# Designing a minibinder for a winged helix-turn-helix protein

The target is a winged helix-turn-helix domain-containing protein from Methanocrinis, possibly just one domain of it. Its site is largely helical, with hydrophobic side chains bordered by charged ones.

Target: MTRRDRLQKIISILNICTRGANKTKIVYAANLNFRSVKPYLNLLENRGLITKNTNEDDTIVYQTTPKGKDLVNKLDSLHEMLEYDDL

Starting binder, 77 residues: DIYKSILKILKDILFLLFEDEEEEDEESSEETIMKIIKGLRKIEYVLKERNDGDSSEFRILIQILDQLKEIARMLIN

Structure prediction before any mutation:
């Protein structure tokens, strides 16, 4: 997986989890598989970008934190500046 | 063109901030990100020594540098 692909998957997961998502939704919406998604979720949780919540029925929901939302906003703004080729 | 060269370096640095090193040791990742922050400060110093503060290219690069530093700090805190 390329460096660009990794960053795009991270942004996708953070956006998917803005309103909460289980692992199955993340895998399909981010075009991952159940083996490859685990390192992403661990990284994002360890950096405080998502939280892992257990519902009353023992299902697990991943939720993007305010820090994670802030990161996506900064990355969106940065992407626009980096694509400016008039330098 | 120095500004275009710096822009390419900053694009590469963005991807390095999210690079999964050979081992997923938090201490190792933090060390890498701290080195990146130091590198960004060095680039900023070189850029500011040119004293070209009115150019749009200079201002855009400073904004990119500031954003990369903020992102890096978020990743280690």
């Amino acid at each position: 997986m390329t460096r660009r692909d990794r960053l795009q998957k991270i942004i996708s997961i953070l956006n998917i989890c803005t309103r909460g998502a289980n692992k199955t939704k993340i895998v399909y919406a981010a075009n991952l598989n159940f083996r490859s998604v685990k390192p992403y979720l661990n990284l994002l949780e360890n950096r405080g970008l998502i939280t892992k919540n257990t519902n009353e029925d023992d299902t697990i929901v991943y939720q993007t934190t305010p820090k994670g939302k802030d990161l996506v906003n900064k990355l969106d703004s940065l992407h626009e500046m980096l694509e400016y080729d008039d330098l | 063109d120095i500004y275009k060269s710096i822009l390419k370096i900053l694009k590469d640095i963005l991807f390095l901030l999210f690079e999964d090193e050979e081992e997923e040791d938090e201490e190792s990742s933090e060390e890498t990100i701290m080195k990146i922050i130091k590198g960004l400060r060095k680039i900023e110093y070189v850029l500011k020594e040119r004293n070209d503060g009115d150019s749009s290219e200079f201002r855009i690069l400073i904004q990119i540098l500031d954003q990369l530093k903020e992102i890096a700090r978020m990743l280690i805190n």

All structures here are modelled, so each effect on binding is a prediction, not a measurement. Mutations are always in the binder, and each round modifies the current lead, initially the starting design.

## The faces of helices 1 and 3

What follows from Phe15→Val, Glu57→Leu, Leu68→Thr and Ile71→Val? Phe15 lies against target Arg3, Arg4 and Leu7, Leu68 against target Leu78, and Ile71 against target Leu71 and Lys74.

Result: The modelled interaction gets weaker. Val15 makes no lasting contact, Thr68 only grazes target Leu78, and Val71 loses target Leu71. The smaller side chains probably leave gaps.

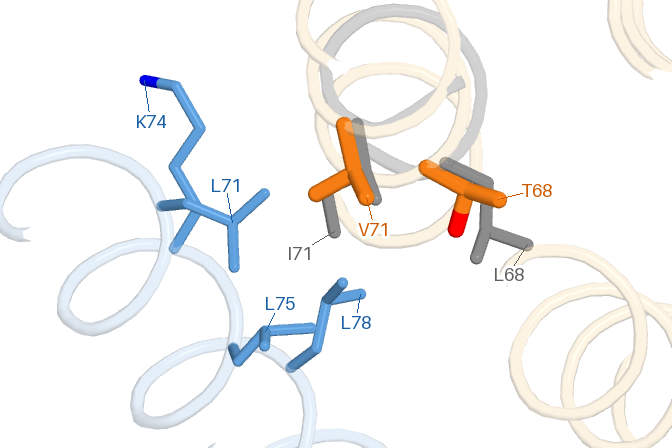
Ile71→Val and Leu68→Thr near target Leu71, Lys74 and Leu78, with old side chains gray, new ones orange and target residues blue. Each close-up shows one of several predicted models, with close polar atoms joined by dashes; only those that persist from model to model count as bonds in the text.

What about Lys11→Ile, Phe15→Ile, Asp20→Tyr and Glu57→Trp? Lys11 rests on target Leu82, and Asp20, in a loop, forms a salt bridge with target Arg6.

Result: Computed binding goes down sharply. The model cannot place the binder reliably, so the cause is uncertain, though position 15 again loses its ring.

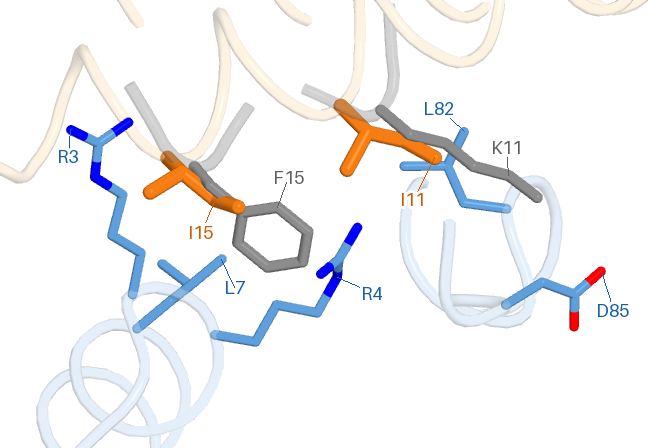
Phe15→Ile and Lys11→Ile near target Arg3, Arg4, Leu7 and Leu82.

How do Lys4→Val, Glu26→Phe, Leu61→Val and Leu75→Phe fare? Only Leu75 has a steady contact, a backbone hydrogen bond to target Arg47.

Result: By the model, this design is far less likely to bind. Phe75 leans on target Arg47 without that bond, while binder Phe18 loses target Leu71 and binder Ile64 loses target Leu82. The bulky ring may disturb packing nearby.

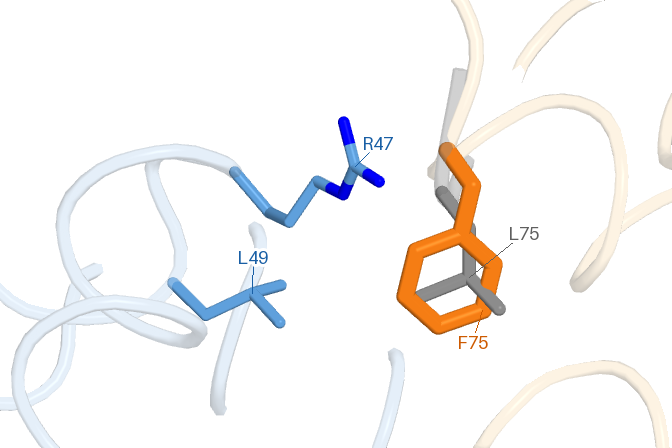
Leu75→Phe beside target Arg47 and Leu49.

What comes of Lys11→Arg and Phe15→Tyr in helix 1, with Glu30→Asn and Ile33→Tyr in helix 2? The first pair touches target Leu82 and the Arg3, Arg4 and Leu7 patch; the second has no steady partners.

Result: The modelled interaction gets stronger, and this becomes the current lead. Arg11 and Tyr15 keep their predecessors' contacts, and Tyr33 brushes target Arg47. Tyrosine's hydroxyl may suit the arginine-rich surroundings, but the contacts hardly explain the gain.

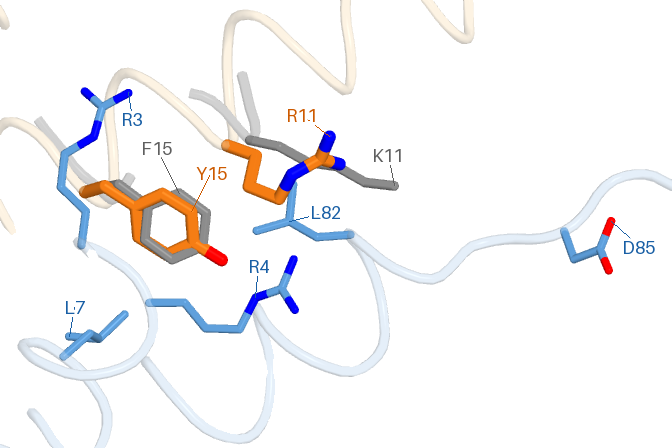
Phe15→Tyr and Lys11→Arg near target Arg3, Arg4, Leu7 and Leu82.

Where do Glu19→Ser, Asp20→Thr, Glu57→His and Ile71→Phe take us? Glu19 pairs with target Arg3, Asp20 skims target Arg6 and Pro39, Glu57 meets target Tyr84, and Ile71 contacts target Leu71, Lys74 and Leu78.

Result: Computed binding falls steeply, with no dependable pose. Removing acids near arginines, or crowding position 71, could be responsible.

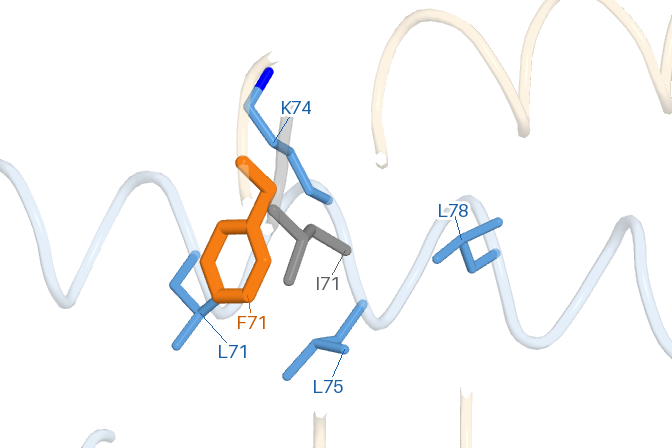
Ile71→Phe, overlaid on the earlier pose, near target Leu71, Lys74 and Leu78.

What happens with Asp1→Glu, Leu14→Ala, Tyr15→Asn and Phe18→Gly? Leu14 sits against target Leu7 and Leu78, Tyr15 covers the target's Arg3 patch, and Phe18 reaches target Leu7, Ile10, Leu71 and Leu75.

Result: The modelled interaction is much weaker, and the binder's placement is uncertain. Shrinking three large side chains probably removes much of the surface that shields the target's leucines from water.

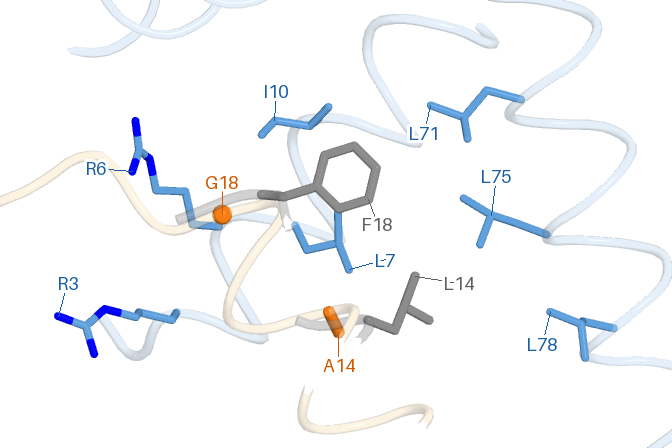
Phe18→Gly and Leu14→Ala near target Leu7, Ile10, Leu71, Leu75 and Leu78.

And Asp12→Glu, Leu14→Glu, Tyr15→Ala and Ile64→Arg? Leu14 and Tyr15 share target Leu7, while Ile64, in helix 3, nestles against target Leu78, Met81 and Leu82.

Result: Binding becomes far less likely by the model, which finds no convincing arrangement. Charges at 14 and 64 would have to shed water without a partner among these hydrophobic residues, a plausible cost.

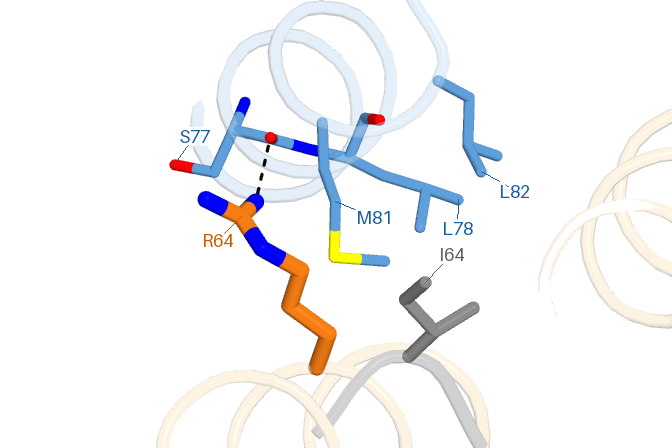
Ile64→Arg near target Leu78, Met81 and Leu82.

## Along the target's last helix and tail

What do Leu7→Lys, Asp20→Gly, Lys48→Arg and Ser56→Lys do? Leu7, in helix 1, lightly touches target Met81 and Leu82, Asp20 target Arg6 and Pro39, and Ser56, in helix 3, target Tyr84.

Result: Computed binding goes up, giving a new current lead. Lys7 rests on target Leu82, hydrogen-bonds to the backbone of target Tyr84 and forms a salt bridge with target Asp85. Lys56 lies along that tyrosine. Long, positive side chains probably suit this acidic tail, though no single mutation can be credited.

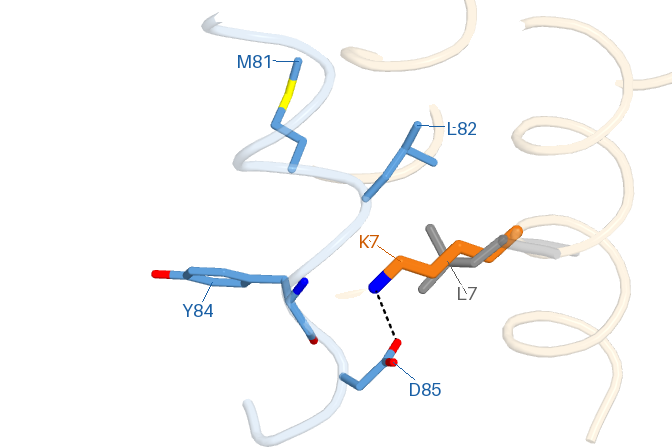
Leu7→Lys near target Leu82, Tyr84 and Asp85.

How does the interface respond to Glu19→Val, Ile64→Met, Met74→Arg and Leu75→Phe? Glu19 pairs with target Arg3 and Ile64 contacts the target's Leu78 patch. Met74 spans target Lys67, Asp70, Leu71 and Lys74, and Leu75 meets target Arg47.

Result: The modelled interaction weakens greatly, and the binder shifts. Met64 keeps the same partners, but Val19 cannot form the salt bridge. Arg74 pairs with target Asp70 yet sits close to target Lys74, so repulsion and lost packing may outweigh the new bond.

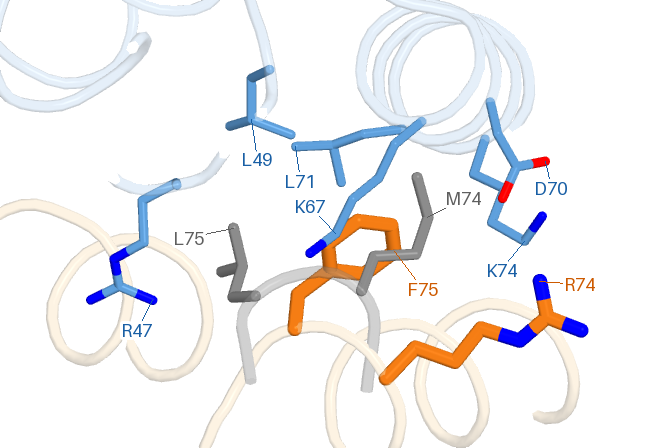
Met74→Arg and Leu75→Phe near target Arg47, Lys67, Asp70, Leu71 and Lys74.

What of Leu16→Glu, Ser29→Ala, Gln67→Met and Glu70→Gln? Ser29 hydrogen-bonds to target Arg47, Gln67 grazes target Lys74, Leu78 and Met81, and Glu70 forms a salt bridge with that lysine.

Result: This design is more likely to bind, by the model, and becomes the current lead. Met67 settles against all three residues, and Gln70 hydrogen-bonds to target Lys74. Glu16 brushes target Arg3, which gains a salt bridge from binder Asp12. Fuller packing and added charge pairing may both contribute.

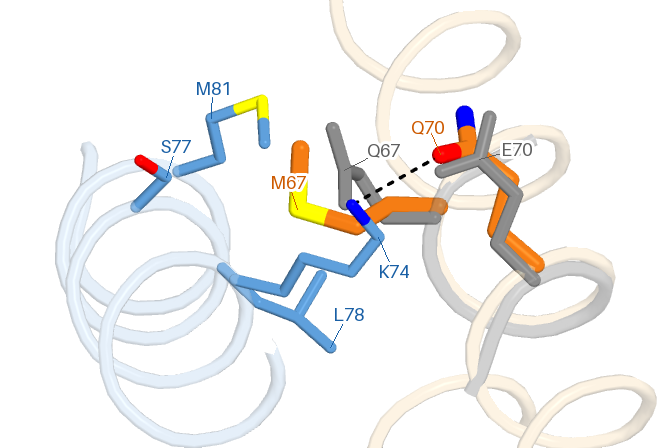
Gln67→Met and Glu70→Gln near target Lys74, Leu78 and Met81.

What follows Asp12→Val, Lys56→Val, Ile64→Glu and Asn77→Gln? Asp12 pairs with target Arg3, Lys56 bonds to target Tyr84, Ile64 contacts the target's Leu78 patch, and Asn77 bonds to the backbone of target Asn46.

Result: Computed binding goes down. Gln77 keeps its bond, but both valines lose theirs, and Glu64 no longer contacts target Leu82. Placing an acid on hydrophobic surface probably adds to the cost.

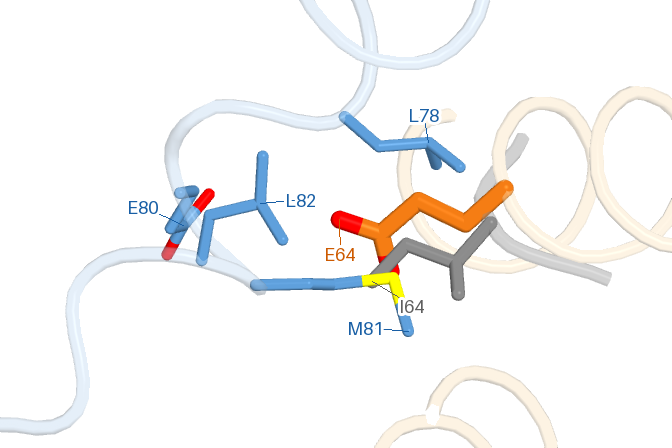
Ile64→Glu near target Leu78, Met81 and Leu82.

## The loop after helix 1 and its neighbours

How do Leu14→Gly, Glu22→Asp, Asp25→Thr and Tyr33→Leu play out? Leu14 contacts target Leu7 and Leu78, Glu22 rests on target Pro39, and Tyr33 now hydrogen-bonds to target Arg47.

Result: The modelled interaction gets much weaker, and the pose moves. Asp22 and Leu33 lose their partners, and Gly14 scarcely meets the target. Glycine probably leaves a hollow and loosens helix 1.

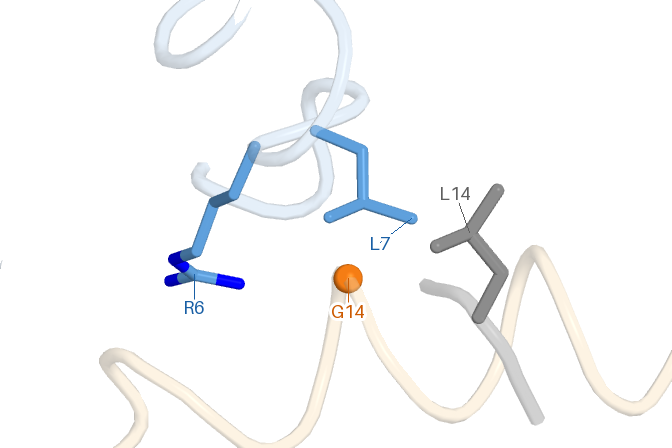
Leu14→Gly near target Arg6 and Leu7, with the old binder overlaid on the new pose.

What about Gly20→Tyr, Glu22→Thr, Leu68→Trp and Gln70→Trp? Gly20 skims target Arg6, and the others contact target Pro39, Leu78 and Lys74, respectively.

Result: By the model, binding is far less likely, and no trustworthy pose emerges. Three large rings may be more than the interface can accommodate.

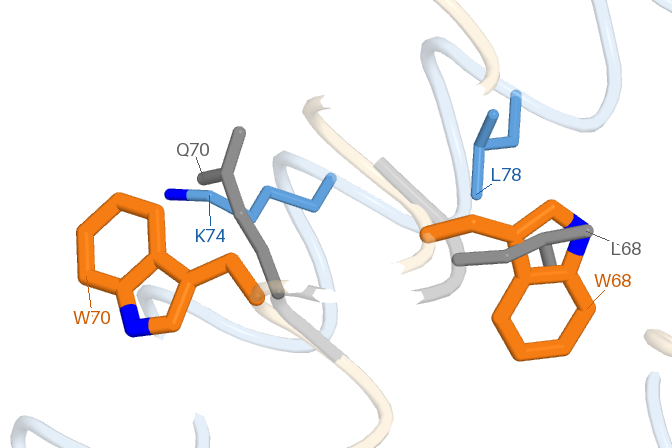
Gln70→Trp and Leu68→Trp near target Lys74 and Leu78.

What changes with Tyr15→His, Glu19→Gln, Ile60→Phe and Gln70→Leu? Tyr15 and Glu19 both engage target Arg3, Ile60 lies against target Tyr84, and Gln70 bonds to target Lys74.

Result: Computed binding drops. His15 keeps the packing and adds a hydrogen bond to the backbone of target Arg3, but Gln19 loses the salt bridge and Leu70 the hydrogen bond. Phe60 contacts target Met81 instead, and binder Lys56 loses target Tyr84. These losses probably dominate.

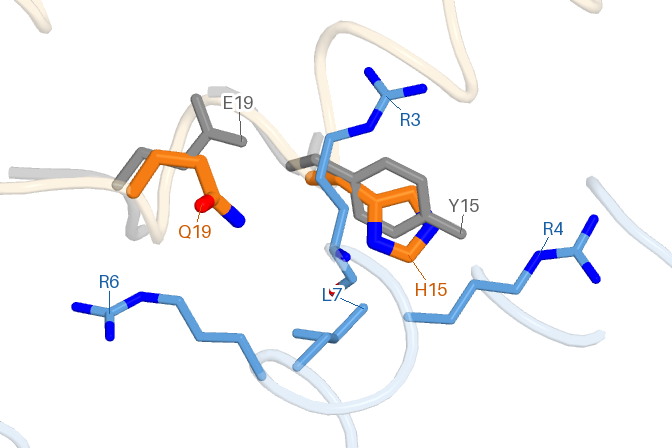
Tyr15→His and Glu19→Gln near target Arg3, Arg4, Arg6 and Leu7.

Where do Glu16→Ile, Glu22→Lys, Ala29→Asp and Gln70→Glu leave us? The old residues brush target Arg3, rest on target Pro39, graze target Arg47 and bond to target Lys74, respectively.

Result: The modelled interaction gets weaker, although Glu70 restores a salt bridge with target Lys74. Ile16 and Lys22 have no steady partners, and binder Asp12 loses its bridge to target Arg3. Less negative charge near the target's arginines may be the reason.

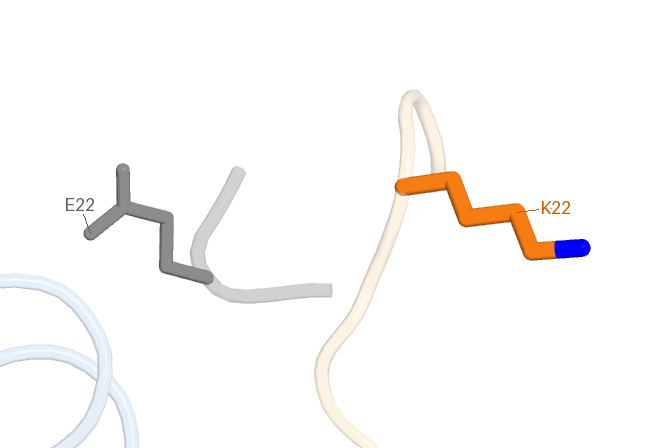
Glu22→Lys, with the old binder overlaid on the new pose and no target residue near enough to draw.

How do Lys7→Gly, Leu14→Glu, Glu22→Ser and Asn77→Asp fare? Lys7 bonds to the backbone of target Leu82 and Tyr84, Leu14 contacts target Leu7 and Leu78, Glu22 meets target Pro39, and Asn77 bonds to target Asn46.

Result: Computed binding plunges, and the model cannot settle on a pose. Every design replacing Leu14 has fared far worse, suggesting an anchor, although that position never changes alone.

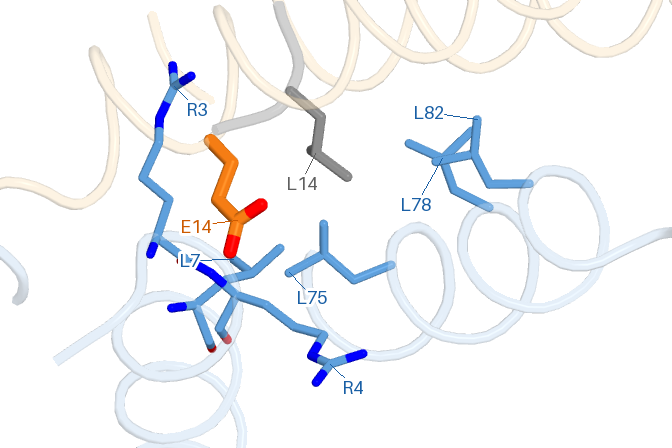
Leu14→Glu, overlaid on the earlier pose, near target Leu7, Leu75 and Leu78.

## Around target Met81 and Leu82

What do Glu57→Gln, Ile60→His, Gln63→Arg and Met67→Lys bring to helix 3? Glu57 sits near the like-charged target Asp86, Ile60 contacts target Tyr84, Gln63 target Met81, and Met67 target Lys74, Leu78 and Met81.

Result: Computed binding is essentially unchanged, so the current lead stays. Lys67 keeps methionine's contacts, probably through its long carbon chain. The like-charge pairing disappears and His60 bonds to the backbone of target Met81, but binder Lys56 loses target Tyr84. Gains and losses may cancel.

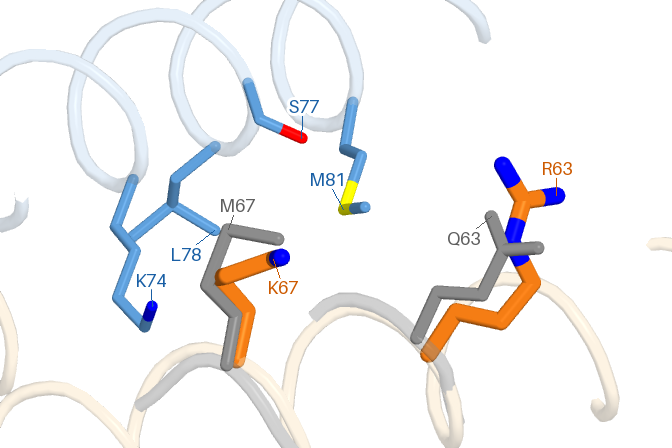
Met67→Lys and Gln63→Arg near target Lys74, Leu78 and Met81.

What happens with Lys7→Glu, Asp12→Tyr, Glu57→Pro and Leu75→Met? Lys7 bonds to the target's tail, Asp12 pairs with target Arg3, Glu57 neighbours target Asp86, and Leu75 rests on target Arg47.

Result: The design is much less likely to bind, by the model. Met75 retains target Arg47, but Glu7 and Tyr12 make only glancing contacts. Glutamate cannot donate lysine's hydrogen bonds and is probably repelled by the acidic tail, while proline may distort helix 3.

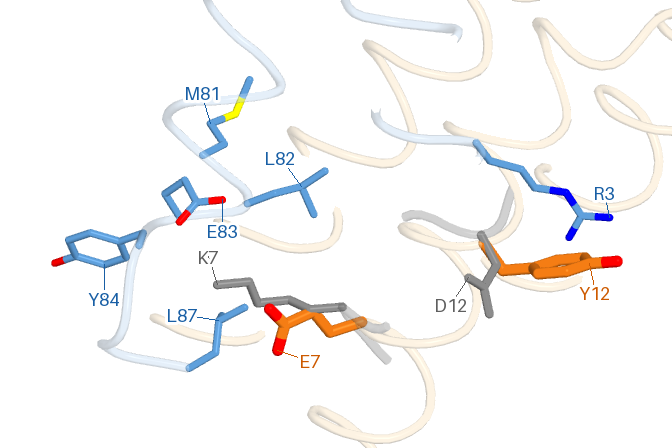
Lys7→Glu and Asp12→Tyr near target Arg3, Leu82 and Tyr84.

What comes of Arg11→Lys, Phe18→Ile, Leu68→Ile and Asn77→Ser? Arg11 and Asn77 bond to the backbone of target Leu82 and Asn46, respectively. Phe18 contacts target Leu7, Ile10, Leu71 and Leu75, and Leu68 target Leu78.

Result: The modelled interaction becomes far weaker. Ile68 keeps its contact, but Lys11 and Ser77 lose those hydrogen bonds, and Ile18 retains only target Leu7 of the four. Isoleucine probably lacks the ring's reach.

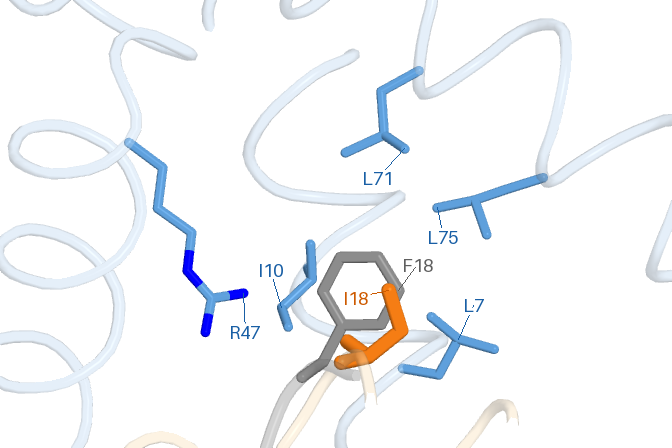
Phe18→Ile near target Leu7, Ile10, Leu71 and Leu75.

## What the target wants

The best design combines the three accepted rounds: Lys11→Arg, Phe15→Tyr, Glu30→Asn and Ile33→Tyr; then Leu7→Lys, Asp20→Gly, Lys48→Arg and Ser56→Lys; then Leu16→Glu, Ser29→Ala, Gln67→Met and Glu70→Gln. By the model, it is far more likely to bind than the start, and its interface is confidently predicted.

Final binder: DIYKSIKKILRDILYELFEGEEEEDEESANETYMKIIKGLRKIEYVLRERNDGDSKEFRILIQILDMLKQIARMLIN

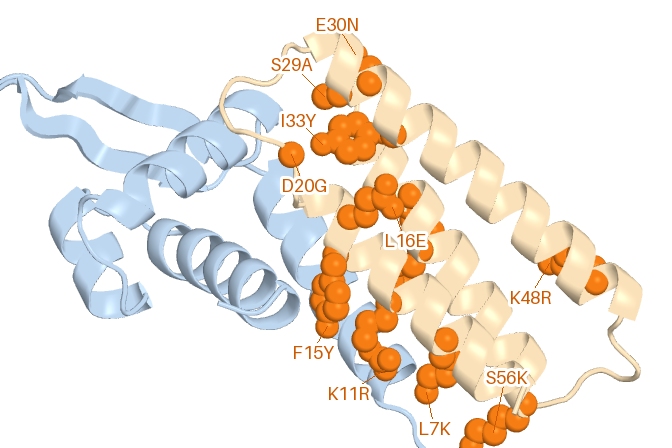
The final complex, with the target pale blue, the binder pale orange and side chains that differ from the start as orange spheres.

Since mutations come in groups, preferences at single positions are inferences. The predictions favor a hydrophobic core of binder Leu14, Phe18, Ile64, Leu68, Ile71 and Met74 over the target's leucines, with a large aromatic ring at 15 and a long side chain at 67.

At the rim, they favor binder Lys7, Arg11 and Lys56 bonding to the target's Leu82 and Tyr84, acidic Asp12 and Glu19 facing target Arg3, and Tyr33 and Gln70 hydrogen-bonding to target Arg47 and Lys74. They disfavor shrinking or charging the core, placing bulky rings at binder positions 68, 70, 71 or 75, and presenting an acid at position 7 to the target's acidic tail.